Researcher: A glutamate on a loop of the target sits between a lysine and an arginine of our starting nanobody, beside a largely hydrophobic patch. The target is bacterial TusD, a DsrE-family component of the TusBCD sulfur relay complex.

Target sequence: MARFIFILGRDDNEAATRCFQFAKVAHDKNHQVDLFLVDGGVNWADSGRDLSVRTQTGDCPNDYLPYLVEKEVPTGV

Starting nanobody: QLQLVESGGGLVQAGGSMRLSCAASRNIGGLLLGWHRQAPGKQRELVAKIFFAVTLYADSVKGRFTISRDNTKNTVYLQMNSLKVEDTAVYYCAALNLMNRERYWGQGTQVTVSS

How do they meet?

Modeller: All the structures and binding effects here are computed, and none has been measured. Numbering runs sequentially along each chain, without an antibody scheme.

That glutamate is Glu72, which forms salt bridges with binder Lys49 and Arg103. The binder's CDR2 covers a target helix bearing Leu65, Pro66, Val69 and Glu70, and reaches the loop around target Ser47. CDR3 lies along the target stretch from Glu72 to Gly76. Each round makes substitutions in the template, the best design so far.

Researcher: What happens with V54M/M99T?

Modeller: A large predicted loss. In the template, CDR2's Val54 rests against target Leu65, Pro66 and Val69, while CDR3's Met99 covers target Phe36 and Pro74 through Gly76. The variant has no reliable placement. Methionine may be too long for the helix surface, or threonine too short and polar to replace Met99, but their effects can't be separated.

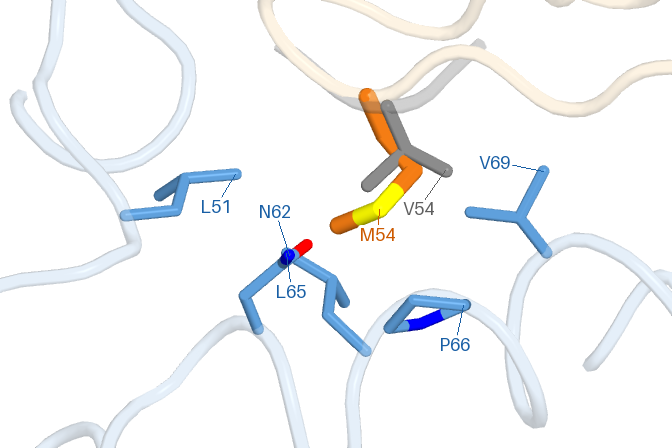
V54M near target Leu65, Pro66 and Val69, with the old side chain gray, the new one orange and target residues blue. The close-ups each come from a single predicted structure, whose polar contacts are dashed; the discussion ignores those that don't recur across predictions.

Researcher: And L56I/L98K?

Modeller: That also gives a large predicted loss. CDR2's Leu56 originally touches target Val69 and Glu70, and CDR3's Leu98 leans on target Glu72. A lysine near a glutamate sounds attractive, and isoleucine merely moves a branch, yet no dependable binding arrangement emerges to show which substitution does the harm.

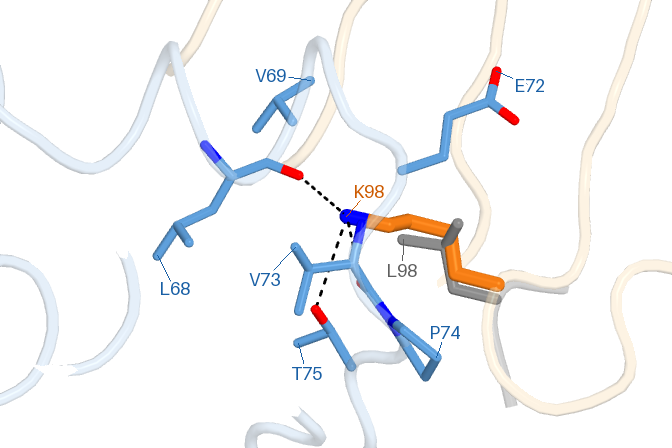
L98K beside target Val69, Glu72 and Thr75.

Researcher: How does L32W/A53I fare?

Modeller: The predicted loss is large. Leu32 in CDR1 only grazes target Val69 and Glu72, while Ala53 in CDR2 fits against target Ser47, Arg49 and Leu51. Both substitutions add bulk, so crowding is plausible, though the variant's position is too uncertain to locate a clash.

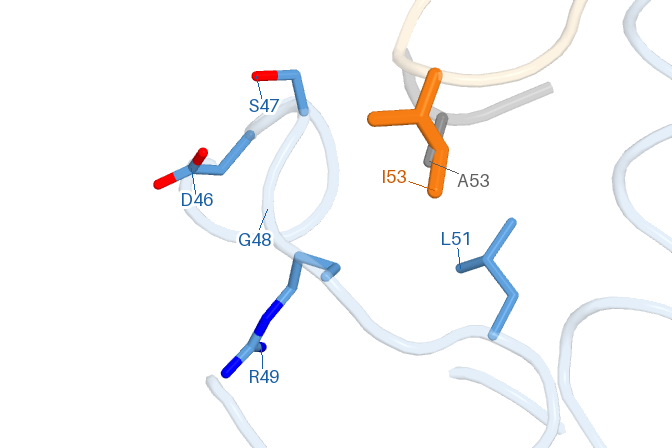
A53I beside target Ser47, Arg49 and Leu51.

Researcher: What about R101Q, in CDR3?

Modeller: Predicted binding is essentially unchanged. Binder Arg101 has no lasting contact, whereas glutamine hydrogen-bonds to the backbone of target Glu72. Binder Leu98 and Met99 also gain backbone hydrogen bonds with target Thr75. However, Met99 loses its packing against that threonine, and binder Ala53 loses target Arg49. These shifts may cancel out, and the starting design remains the template.

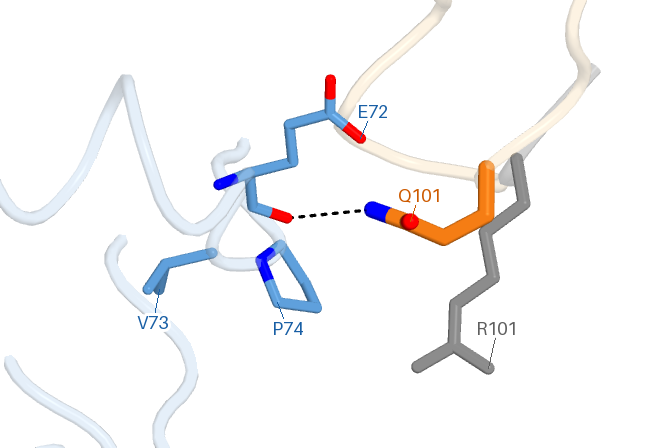
R101Q with target Glu72, Val73 and Pro74.

Researcher: What does V54F do?

Modeller: It brings a large predicted loss. Despite its size, phenylalanine keeps only target Pro66 and Val69, giving up valine's contact with Leu65. Binder Leu56 also comes away from target Val69. The ring probably can't sit as close to the helix as compact valine does.

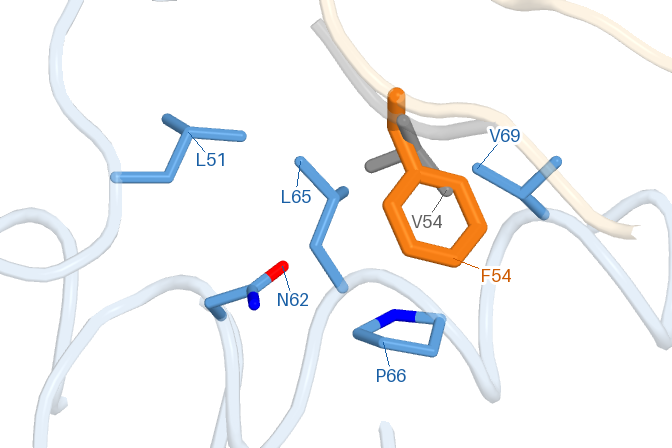
V54F near target Leu65, Pro66 and Val69.

Researcher: And L96Y, in CDR3?

Modeller: No appreciable change is predicted, so leucine stays. Either side chain lies against target Glu72, and tyrosine's ring and hydroxyl find no new partner. The position seems to have room for extra bulk without rewarding it.

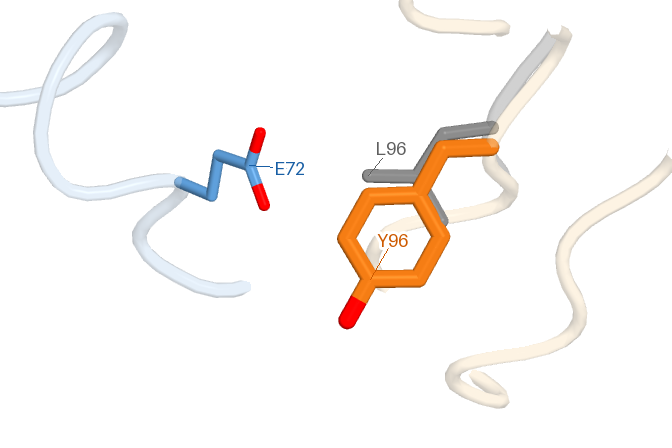
L96Y next to target Glu72.

Researcher: What comes of K49F, in CDR2?

Modeller: A large predicted loss follows. Binder Lys49 makes a salt bridge with target Glu72 and a hydrogen bond to the backbone of target Glu70. Phenylalanine can supply neither, and the variant finds no convincing fit. This suggests that those target oxygens need a positively charged donor.

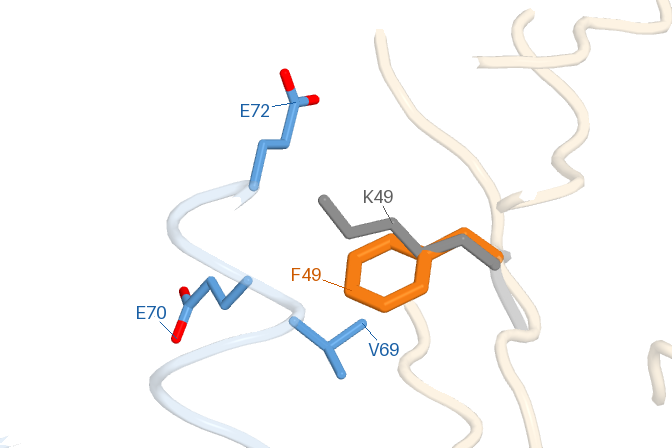
K49F with target Val69, Glu70 and Glu72.

Researcher: How about T55A, in the same loop?

Modeller: It yields a predicted gain, and T55A enters the template. Neither threonine nor alanine keeps steady contact with the target, so the contacts don't explain it. An effect on the shape of CDR2 is possible, but that is conjecture.

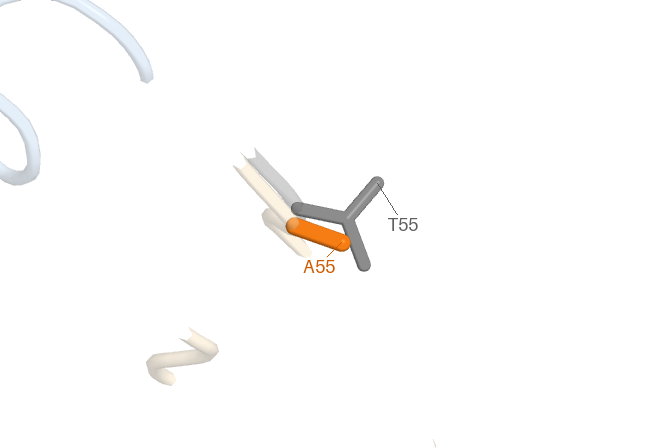
T55A, with no target residue near enough to be drawn.

Researcher: Where does V54N/L56F lead?

Modeller: To a large predicted loss. Binder Asn54 retains valine's helix contacts and adds a hydrogen bond to target Asn62, but binder Phe56 keeps only target Glu70, losing Val69. Binder Phe52 and Ala53 also part from target Thr75 and Leu51, respectively. The new bond apparently fails to repay the cost of burying a polar amide, disturbing the packing, or both.

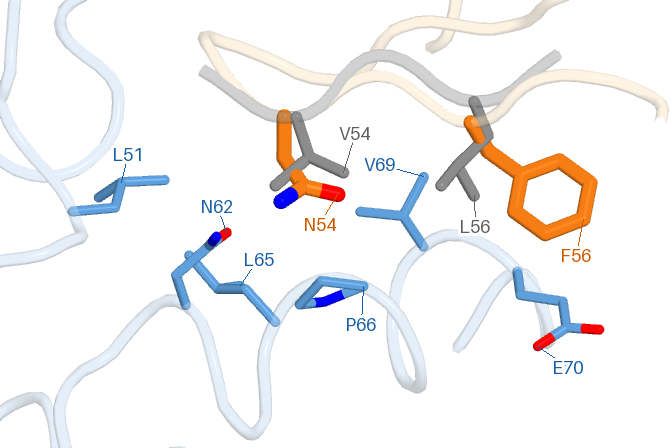
V54N/L56F with target Asn62, Leu65, Pro66, Val69 and Glu70.

Researcher: What is the result for F52Y, also in CDR2?

Modeller: The round ends in a large predicted loss. Binder Phe52 nestles among target Leu37, Ala45, Thr75 and Val77, of which tyrosine retains just Ala45 and Val77. Its added hydroxyl needs both space and a hydrogen-bond partner, which this mostly nonpolar spot may not offer.

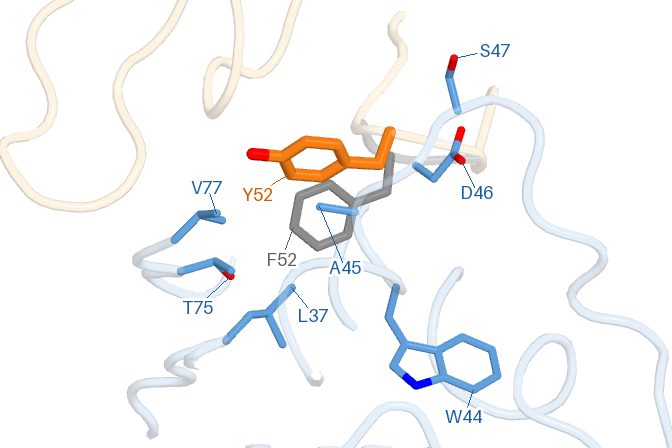
F52Y among target Leu37, Ala45, Thr75 and Val77.

Researcher: And next door, F51A?

Modeller: That is a predicted gain, and it joins T55A in the template. Binder Phe51 touches target Val69 and Thr75, while alanine keeps only Val69. Around it, binder Phe52 trades target Leu37 and Val77 for Leu65 and Val69. Binder Leu98 gains a backbone hydrogen bond with target Thr75, though binder Met99 loosens from target Pro74. Removing the ring plausibly lets its neighbours settle into a better fit.

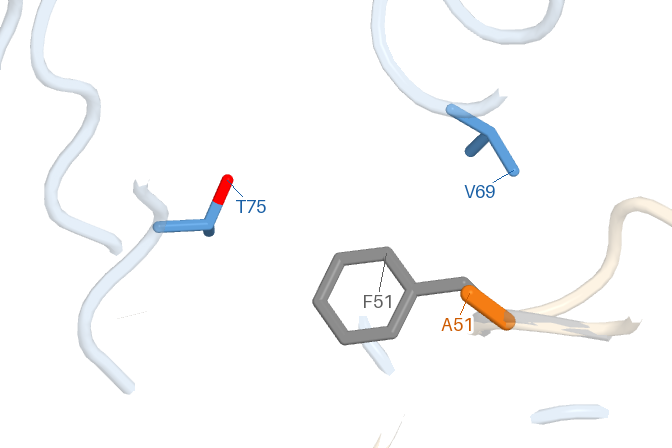
F51A beside target Val69 and Thr75.

Researcher: What does K49Y/F52K give?

Modeller: A large predicted loss, with no trustworthy model of the complex. Tyrosine can't reproduce the salt bridge from binder Lys49 to target Glu72. Meanwhile, lysine puts a charge where binder Phe52 meets target Ala45, Leu65, Val69 and Thr75. Either could be responsible, as both positions are sensitive to single substitutions.

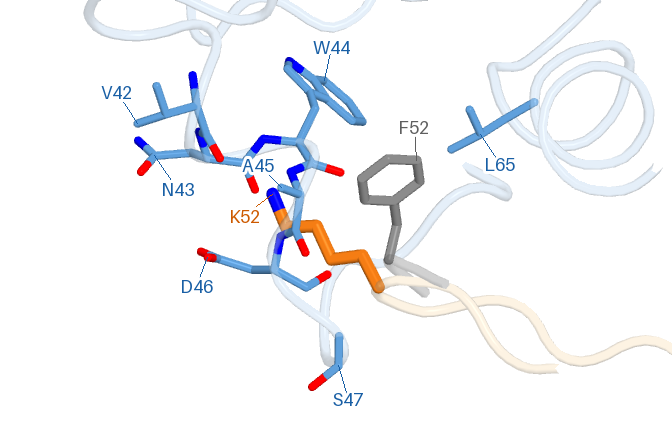
F52K, with the variant laid onto the earlier design's pose, near target Trp44, Ala45 and Leu65.

Researcher: How does A53T/V54T turn out?

Modeller: It suffers a large predicted loss. Binder Thr53 holds target Ser47 but lets go of Arg49 and Leu51, and binder Thr54 loses target Leu65. Binder Leu32 now reaches target Glu72, but binder Phe52 leaves target Val69, and the backbone bond from binder Leu98 to target Thr75 disappears. Threonine is bulkier than alanine and more polar than valine, and either difference might unseat CDR2.

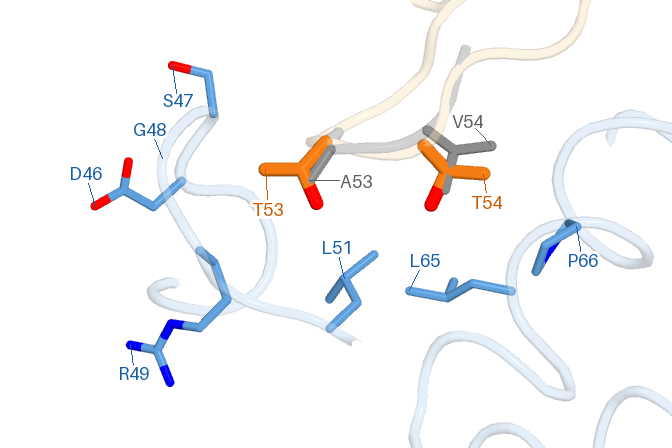
A53T/V54T with target Ser47, Arg49, Leu51, Leu65 and Pro66.

Researcher: What about M99L/R101Q, in CDR3?

Modeller: Together they produce a predicted gain, and both are carried forward. In the outgoing template, Met99 and Arg101 only skim the target. Binder Leu99 now sits against target Phe36, Thr75 and Gly76, with a backbone-to-backbone hydrogen bond to Thr75. Binder Gln101 bonds to the backbone of target Glu72 and touches Pro74, while binder Leu98 moves off that glutamate.

CDR3 appears to lie more snugly along the target loop. R101Q alone is neutral, but on an earlier template, so neither substitution can take sole credit.

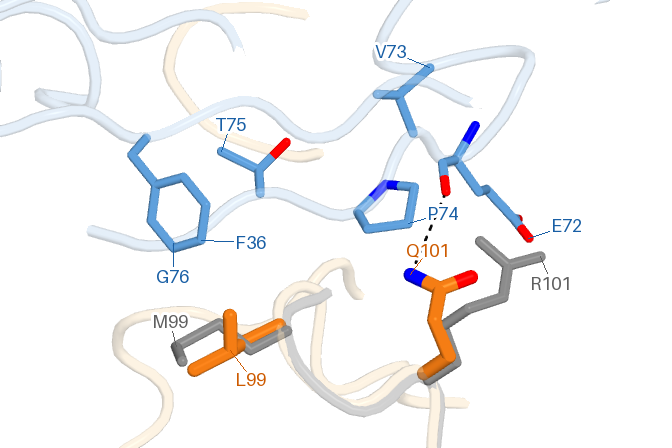
M99L/R101Q with target Phe36 and Glu72 through Gly76.

Researcher: What follows from L98Y?

Modeller: A predicted loss. Tyrosine spreads across target Glu72, Val73, Pro74 and Thr75, but leucine's backbone hydrogen bond to Thr75 is gone. So are the bonds from binder Leu99 to target Thr75 and from binder Gln101 to target Glu72. The ring seems to win surface contact at the expense of backbone alignment.

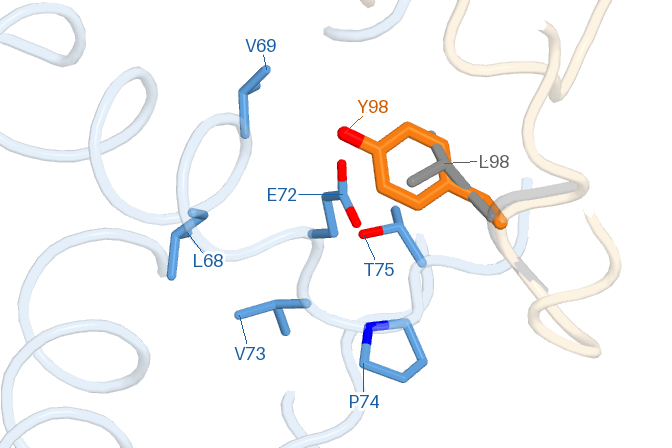
L98Y alongside target Glu72, Val73, Pro74 and Thr75.

Researcher: And A53G, back in CDR2?

Modeller: The prediction is a loss. Alanine fits against target Ser47, Arg49 and Leu51, whereas glycine merely brushes Ser47 and Leu51. Binder Phe52 also loses target Val69, although binder Leu98 regains target Glu72. The methyl group probably fills a small space and may also restrain the loop.

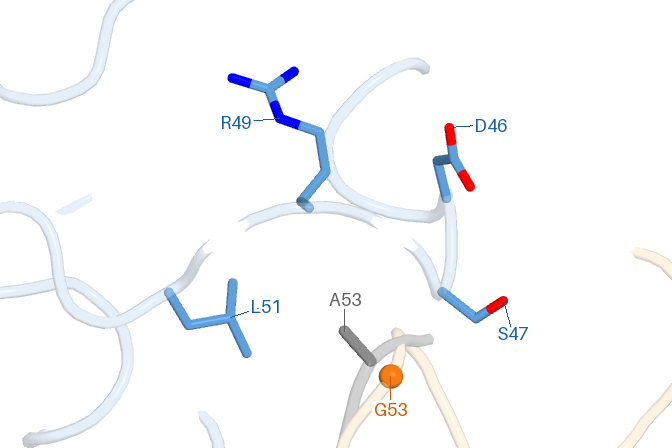
A53G near target Ser47, Arg49 and Leu51.

Researcher: What does L98K do by itself?

Modeller: It leads to a predicted loss, so the template keeps leucine. Lysine preserves both the packing and the backbone hydrogen bond with target Thr75, so the contacts offer no explanation. Partly burying a charge without a salt bridge is one possible cost.

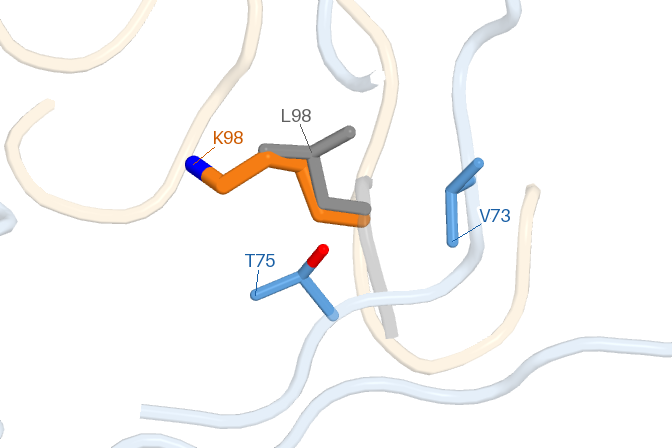
L98K beside target Val73 and Thr75.

Researcher: Which design is best overall?

Modeller: The one carrying F51A/T55A/M99L/R101Q. It shows a large predicted gain over the start, and its interface is modelled with confidence.

Final nanobody: QLQLVESGGGLVQAGGSMRLSCAASRNIGGLLLGWHRQAPGKQRELVAKIAFAVALYADSVKGRFTISRDNTKNTVYLQMNSLKVEDTAVYYCAALNLLNQERYWGQGTQVTVSS

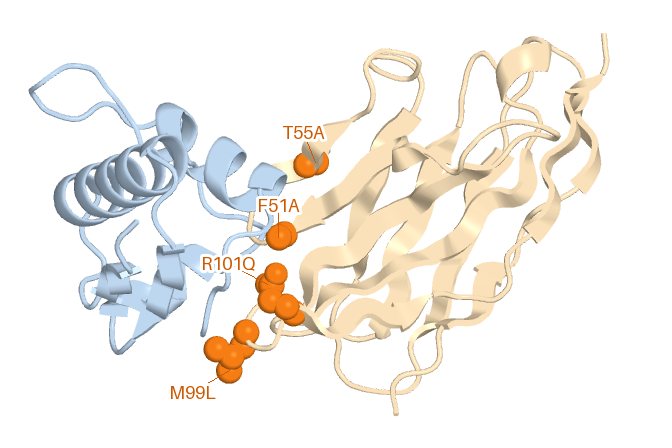
The whole final complex, with the target pale blue, the binder pale orange and side chains that differ from the start as orange spheres.

Researcher: So what does this target want from a binder?

Modeller: The predictions favor a closely fitted, mostly nonpolar CDR2. Binder Phe52 supplies a plain aromatic ring, Ala53 a methyl against the target's Ser47 loop, and Val54 a compact hydrophobic group on the helix, with Leu56 alongside. Alanine is preferred over the original residues at binder positions 51 and 55. Binder Lys49 provides positive charge for target Glu72, as does binder Arg103, whose importance is untested.

In CDR3, they favor Leu98, Leu99 and Gln101, a combination that hydrogen-bonds to the target backbone at Thr75 and Glu72. Binder position 96 accepts leucine or tyrosine.

On the binder, they argue against an aromatic at 49 or 54, tyrosine at 52, glycine at 53, and tyrosine or lysine at 98. Charge at 52, extra bulk at 53, polarity at 54 and replacing Leu56 also look unfavorable, though that evidence comes only from paired substitutions. A new contact tends not to pay when it displaces the helix packing or the backbone hydrogen bonds.